A nanobody interface on a GHKL domain-containing protein

The starting design is a 122-residue nanobody that rests against a GHKL domain-containing protein from Carnobacterium maltaromaticum, using its three complementarity-determining regions (CDRs) and part of its framework. All structures and binding outcomes described here are predicted by computation rather than measured.

Target sequence: MNYGSRKKIDVQIEVSENISKNIPIDPVILIRILGILLDNAIEELETLTYGKLLVGIFTINSDLVFIIQNNVREDIESVQLLKKQGYSTKGETRGIGLANVEELISLEPRLLLETTIKDKLFIQKIIIMKG

Starting nanobody sequence: QVQLQESGGGLVQAGGSLRLSCAASGTFFKIKNAGWYRQAPGKEREFVATITSGGRTAYADSVKGRFTISRDNAKNTVYLQMNSLKPEDTAVYYCAVNPVYYTSGTLFGVYWGQGTQVTVSS

Numbering is sequential along each chain and follows no antibody scheme. The binder's CDR1 meets the target helix bearing Glu102 and Ser106, while CDR2 covers the following loop at Pro109 and Arg110. CDR3 lies along the target strand from Leu112 to Thr115, and the binder's framework residues Tyr37 and Phe47 rest against target Met129. Each candidate is built on and compared with the best design so far, called the reference. Replacements always lie in the binder.

The first candidate carries Tyr59→Phe and Tyr102→Phe. Binder Tyr59 hydrogen-bonds through its backbone to target Arg110, and Tyr102 in CDR3 has no consistent partner. The candidate's affinity is estimated to be lower than that of the reference, so the starting design stays. Phe59 keeps the backbone bond and Phe102 meets target Tyr87, contacts that do not explain the decline.

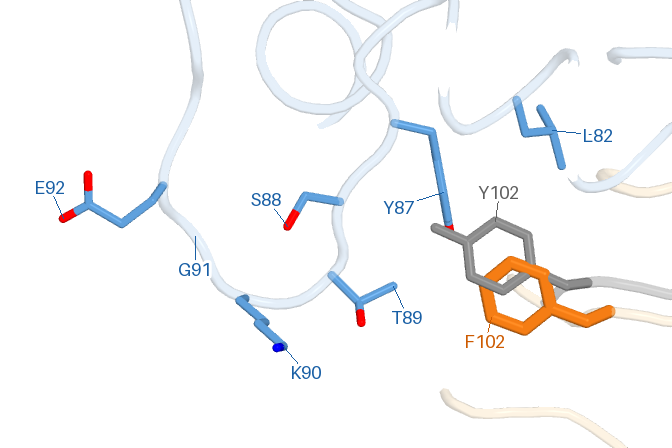
Tyr102→Phe near target Tyr87, Ser88 and Thr89, with the old side chain gray, the new one orange and target residues blue. Here and below, any dashes link polar atoms that lie close in one sampled model; the text follows the consensus of the predictions, so the two can differ.

The second candidate combines Thr50→Tyr, Asn98→Gln and Leu107→Ile. Binder Thr50 touches target Pro109 and Met129, Asn98 hydrogen-bonds to the backbone of target Leu113, and binder Leu107 touches target Leu82 and Thr115. The computed verdict is a large loss, and the candidate is dropped. No reliable bound arrangement emerges. Tyrosine may be too bulky for the threonine's place, though any of the replacements could be responsible.

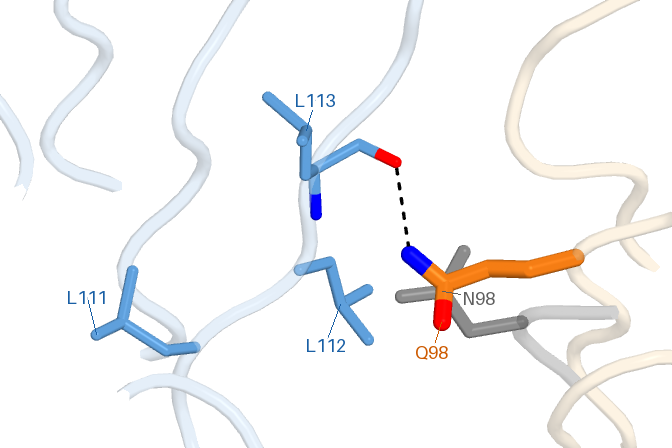
Asn98→Gln beside target Leu111, Leu112 and Leu113.

Asn98→Gln next appears with Arg56→Trp and Ala58→Leu. In CDR2, Arg56 leans on target Leu107, and Ala58 on target Pro109 and Arg110. With these replacements, the modelled association seems to deteriorate sharply, and the reference stands. The binder cannot be placed with confidence. Glutamine's extra methylene could carry its amide past the backbone partner, or the new CDR2 side chains could crowd the target loop.

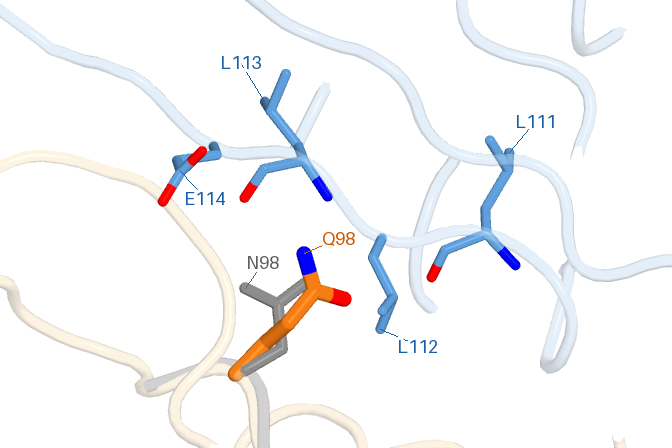
Asn98→Gln, overlaid on the reference pose, with target Leu111 to Glu114.

Another candidate brings Phe29→Trp, Asn98→Val and Val110→Lys. Phe29 in CDR1 has no stable contact, whereas binder Asn98 and Val110 both touch target Leu112. Prediction marks this as probably a much worse binder, and it is set aside without a dependable pose. Valine cannot form asparagine's side-chain hydrogen bond, and lysine would put a charge near a hydrophobic residue; either may contribute.

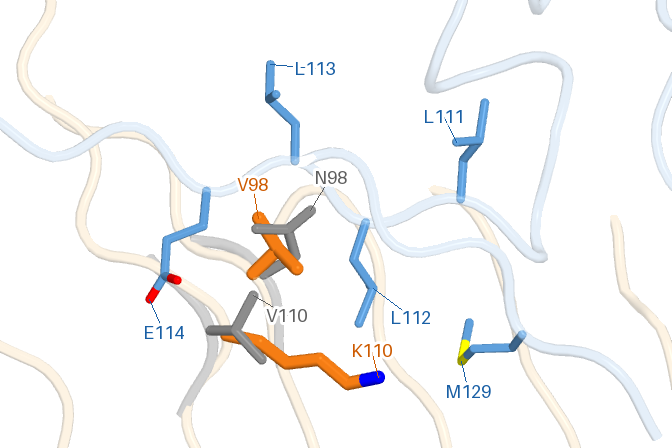
Val110→Lys and Asn98→Val, overlaid on the reference pose, with target Leu112, Leu113, Glu114 and Met129.

Thr52→Asp and Phe108→Met alter separate patches. Thr52 sits against target Ser106 and Pro109, while Phe108 contacts target Glu102, Ile105 and Leu113 and pairs its backbone with that of target Thr115. Predicted engagement likely fades a great deal, so neither is kept. The docking is uncertain, but partly burying a carboxylate and giving up a broad aromatic face are both plausible costs.

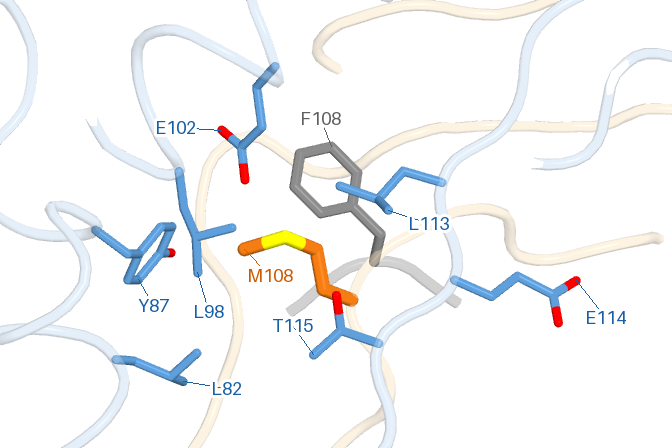
Phe108→Met among target Glu102, Leu113 and Thr115.

Tyr59→Met and Tyr102→Pro revisit the backbone partner of target Arg110 and the CDR3 tyrosine that lacks a regular contact. Were the binder to take on both, the expected result would be a large loss of binding, so the reference remains. No convincing complex is found. Methionine can still offer a backbone bond, which casts some suspicion on proline restricting the shape of CDR3.

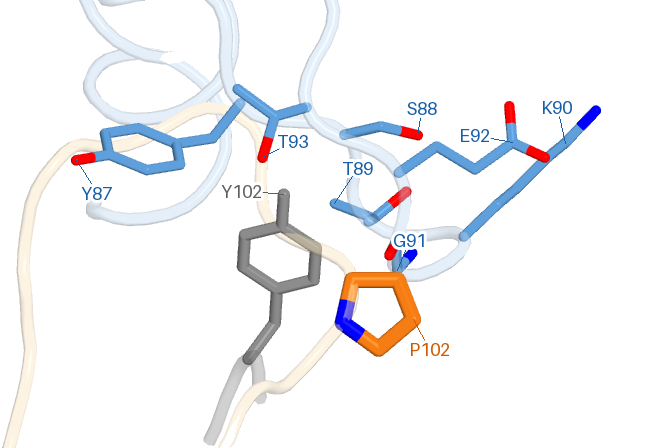
Tyr102→Pro, overlaid on the reference pose, near target Tyr87 to Thr93.

The seventh candidate has Phe29→Gln, Thr52→Ile and Leu107→Thr. Binder Phe29 has no fixed partner, Thr52 meets target Ser106 and Pro109, and binder Leu107 meets target Leu82 and Thr115. Affinity is estimated to fall far below that of the reference, which is retained. With the pose unresolved, one can only suggest that isoleucine overfills its site or that threonine covers target Leu82 poorly.

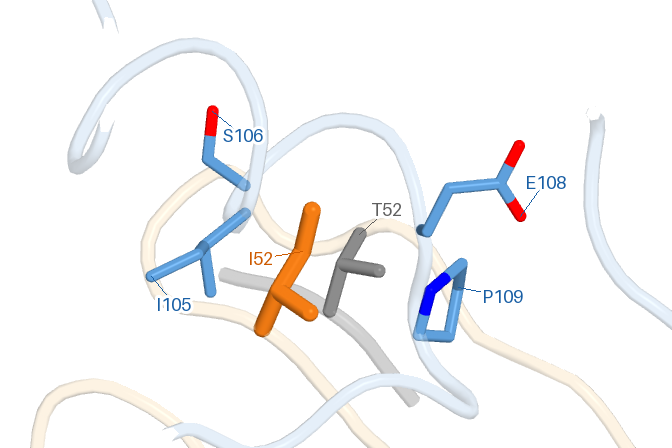
Thr52→Ile beside target Ile105, Ser106, Glu108 and Pro109.

Phe29→Tyr, Ser104→Ile and Val110→Met follow. Of the original residues, only Val110 makes steady contact, with target Leu112. The predicted verdict is a heavy loss, and none is carried forward. No trustworthy pose is available to explain it. Flexible methionine may fit the strand less well, or isoleucine may disturb the CDR3 loop.

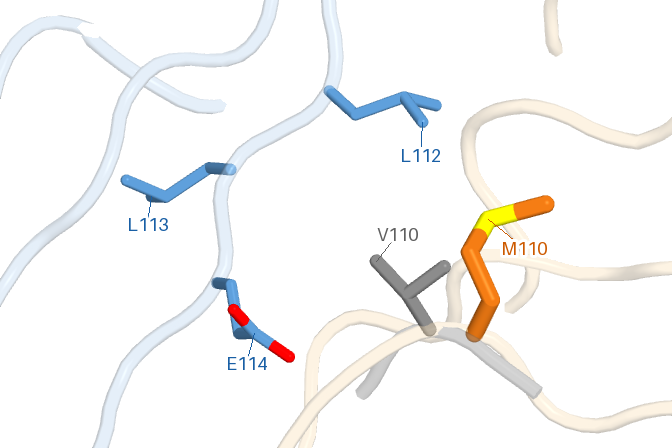
Val110→Met against target Leu112, Leu113 and Glu114.

Ser53→Arg and Ala58→Ile both fall in CDR2, where Ser53 grazes target Ser106 and Ala58 lies against target Pro109 and Arg110. With this pair, computed association seems to weaken greatly, leaving the reference in place. The binding geometry is undetermined. As with leucine earlier, a larger residue at binder position 58 may not fit, although the arginine could also be responsible.

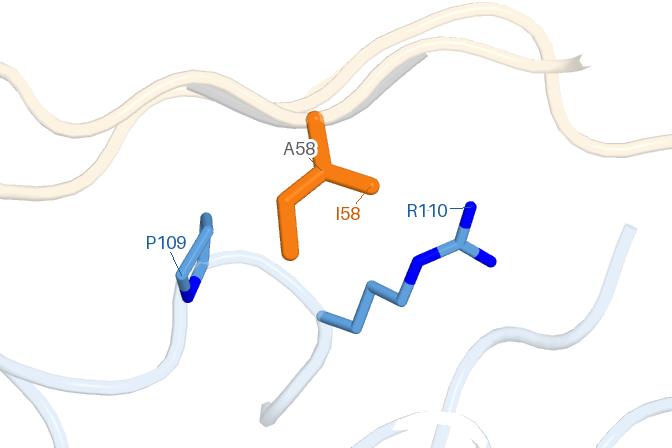
Ala58→Ile, overlaid on the reference pose, with target Pro109 and Arg110.

Leu107→Phe and Val110→Ile both fall in CDR3, where the leucine touches target Leu82 and Thr115 and the valine touches target Leu112. By prediction this is probably a better binder, and it becomes the reference. Ile110 reaches target Leu112, Leu113, Glu114 and Ile127, while Phe107 retains only target Leu82, and binder Glu44 loses a hydrogen bond to target Ser62. Isoleucine plausibly extends the packing while keeping the β-branched shape that lysine and methionine lack, but the gain belongs to the pair.

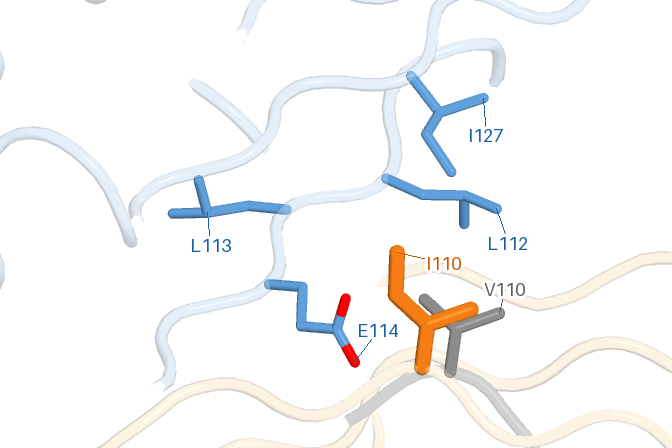
Val110→Ile with target Leu112, Leu113, Glu114 and Ile127.

On this background come Arg56→Gly and Thr106→Ser. Arg56 now both touches target Leu107 and hydrogen-bonds to its backbone, and Thr106 rests on target Tyr87. Modelled engagement likely falls steeply, and the candidate is discarded. Its position on the target is uncertain. Glycine removes the arginine side chain and may loosen CDR2, although a cost from the serine cannot be excluded.

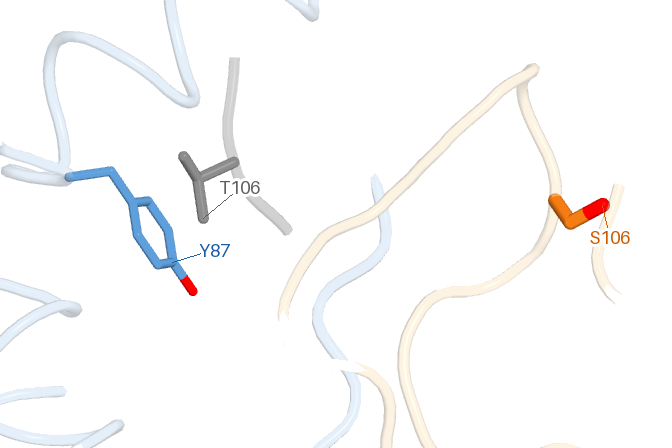
Thr106→Ser, overlaid on the reference pose, beside target Tyr87.

The twelfth candidate pairs Thr52→Asn with Phe107→Ile, replacing residues that touch target Ser106 and Pro109, and target Leu82, respectively. Were the binder to adopt them, binding would be predicted to drop severely, so neither is retained. No credible pose results. Aspartate, isoleucine and asparagine at binder position 52 all accompany large losses, suggesting a site suited to threonine's shape and polarity, though none is tested alone.

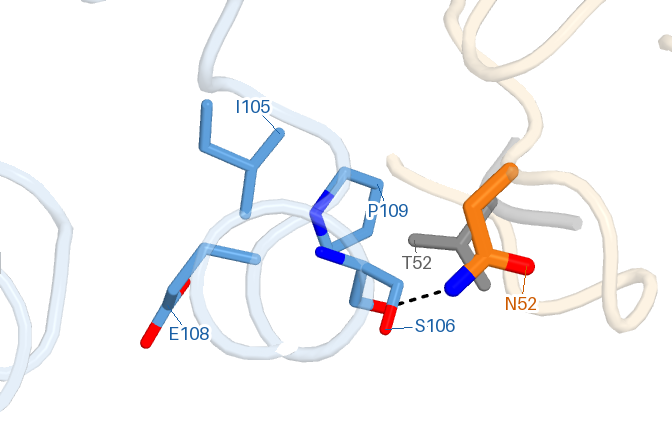
Thr52→Asn beside target Ser106 and Pro109.

Thr50→Tyr is then combined with Phe108→Trp. Thr50 hydrogen-bonds to the backbone of target Pro109, and Phe108 is surrounded by target Tyr87, Glu102, Ile105, Leu113 and Glu114. Estimated affinity is much lower than that of the reference, which stands. The complex is too uncertain to inspect, but both replacements enlarge residues already in close contact, making crowding a reasonable guess.

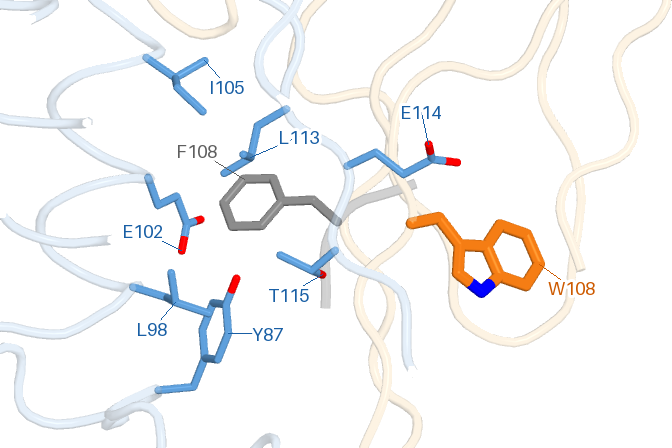
Phe108→Trp, overlaid on the reference pose, among target Tyr87, Glu102, Ile105 and Leu113.

The next candidate carries Phe29→Arg, Ser104→Gly and Thr106→Ser. Phe29 has no lasting contact, Ser104 brushes target Val79 and Lys83, and Thr106 touches target Tyr87. The computed verdict is a gain, and all three enter the reference. Arg29 forms a salt bridge with target Glu102, while the backbones of binder Gly104 and Ser106 hydrogen-bond to target Glu102 and Thr115, respectively. Binder Phe107 gains contact with target Thr115, and binder Tyr102 gives up a hydrogen bond it had acquired to target Glu102. Charge pairing and a more pliable CDR3 may both help, but their contributions cannot be separated.

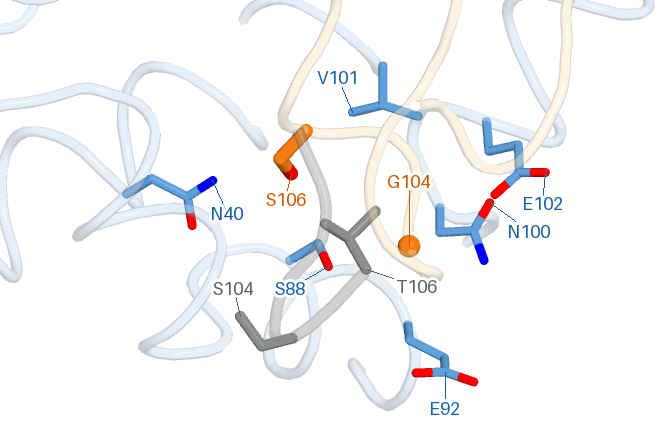
Thr106→Ser and Ser104→Gly, with the earlier binder overlaid on the candidate's pose, near target Asn100, Val101 and Glu102.

Lys30→Arg, Gly105→Leu and Ser106→Arg alter the same region. Lys30 and Gly105 only skim target Glu102, and binder Ser106 holds its backbone bond to target Thr115. With these replacements, predicted association seems to deteriorate, and the reference is unchanged. Arg30 and Leu105 find no steady partners. Arg106 touches target Leu98 and Ala99 and forms a salt bridge with target Glu102, but binder Arg29 loses its own bridge and binder Lys32 its hydrogen bond to target Ser106. The added charge may simply displace existing interactions.

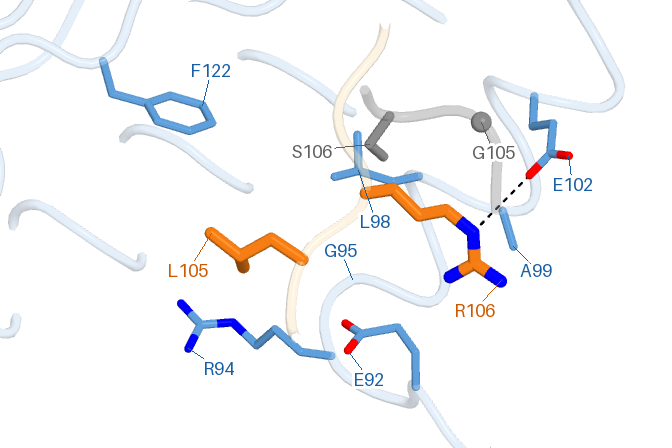
Ser106→Arg and Gly105→Leu near target Leu98, Ala99 and Glu102.

Ser53→Asn arrives with Tyr102→Ser. Ser53 lightly contacts target Ser106, while Tyr102 now lies against target Lys83 and Lys84 and hydrogen-bonds to the former's backbone. The change is computed to be probably neutral, so the reference is kept. Asn53 gains a hydrogen bond to target Ser106, whereas binder Ser102 scarcely reaches target Glu102. A gain in one loop may offset a loss in the other.

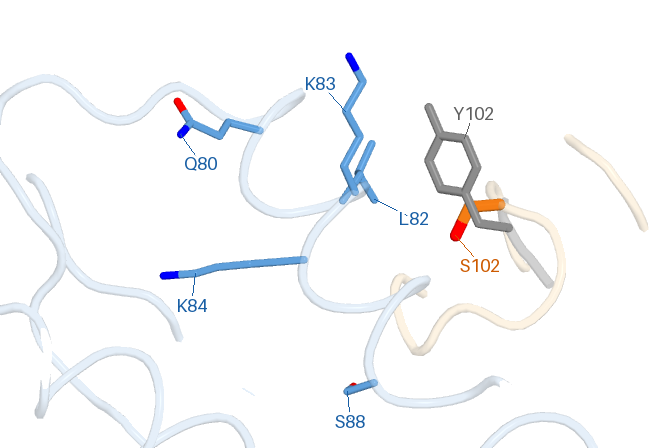
Tyr102→Ser near target Leu82, Lys83 and Lys84.

Val100→Ala accompanies Phe108→Tyr. Val100 makes marginal contact with target Glu102, and Phe108 nestles among target Val101, Glu102, Ile105 and Leu113. Predicted engagement likely fades substantially, and the pair is not adopted. Tyr108 keeps the backbone pairing with target Thr115 and touches target Tyr87 and Leu113, but leaves the helix. Ala100 has no steady contact, and binder Lys32 loses its bond to target Ser106. The added hydroxyl may suit this largely hydrophobic site poorly, though the alanine could also unsettle the loop.

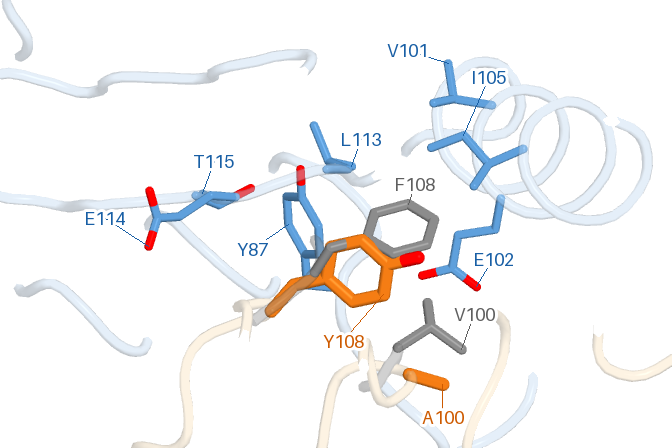
Phe108→Tyr and Val100→Ala with target Tyr87, Glu102, Ile105, Leu113 and Thr115.

The best design overall is the fourteenth candidate, which carries Phe29→Arg, Ser104→Gly, Thr106→Ser, Leu107→Phe and Val110→Ile. It is predicted to bind far better than the starting design, with moderate confidence in the modelled interface.

Final nanobody sequence: QVQLQESGGGLVQAGGSLRLSCAASGTFRKIKNAGWYRQAPGKEREFVATITSGGRTAYADSVKGRFTISRDNAKNTVYLQMNSLKPEDTAVYYCAVNPVYYTGGSFFGIYWGQGTQVTVSS

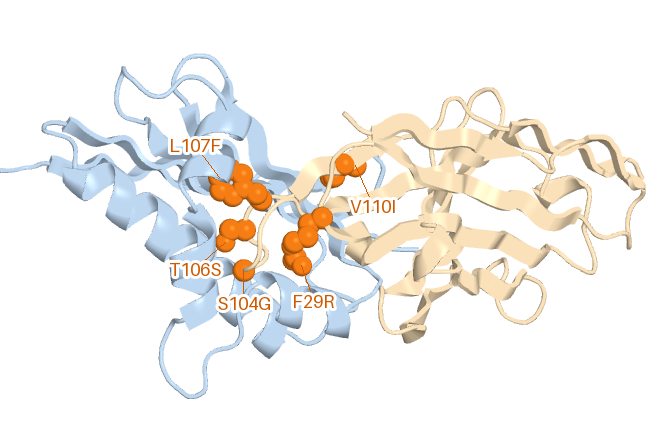
The final complex, with the target pale blue, the binder pale orange and side chains that differ from the start as orange spheres.

The predictions favor a binder whose CDR3 combines hydrophobic packing with hydrogen bonds along the target strand from Leu112 to Thr115. This means Phe108 between that strand and the neighboring helix, Ile110 over the strand, Phe107 against target Leu82, and Asn98 bonding to the strand's backbone. They also favor, as a group, arginine at binder position 29 facing target Glu102 and small residues at binder positions 104 and 106. Binder Lys32 and Asn33 supply further polar contacts, while compact Thr50, Thr52 and Ala58 cover target Pro109, flanked by binder Arg56 and the framework aromatics Tyr37 and Phe47.

In the binder, the predictions argue against enlarging those compact CDR2 residues, replacing Asn98 or Arg56, putting long flexible side chains at position 110 or β-branched ones at 107, and exchanging Phe108 even for another aromatic. Crowding further arginines around target Glu102 also appears unhelpful. Because every candidate changes several residues, these preferences are inferences from combinations, and they are firmest where different replacements at one position point the same way.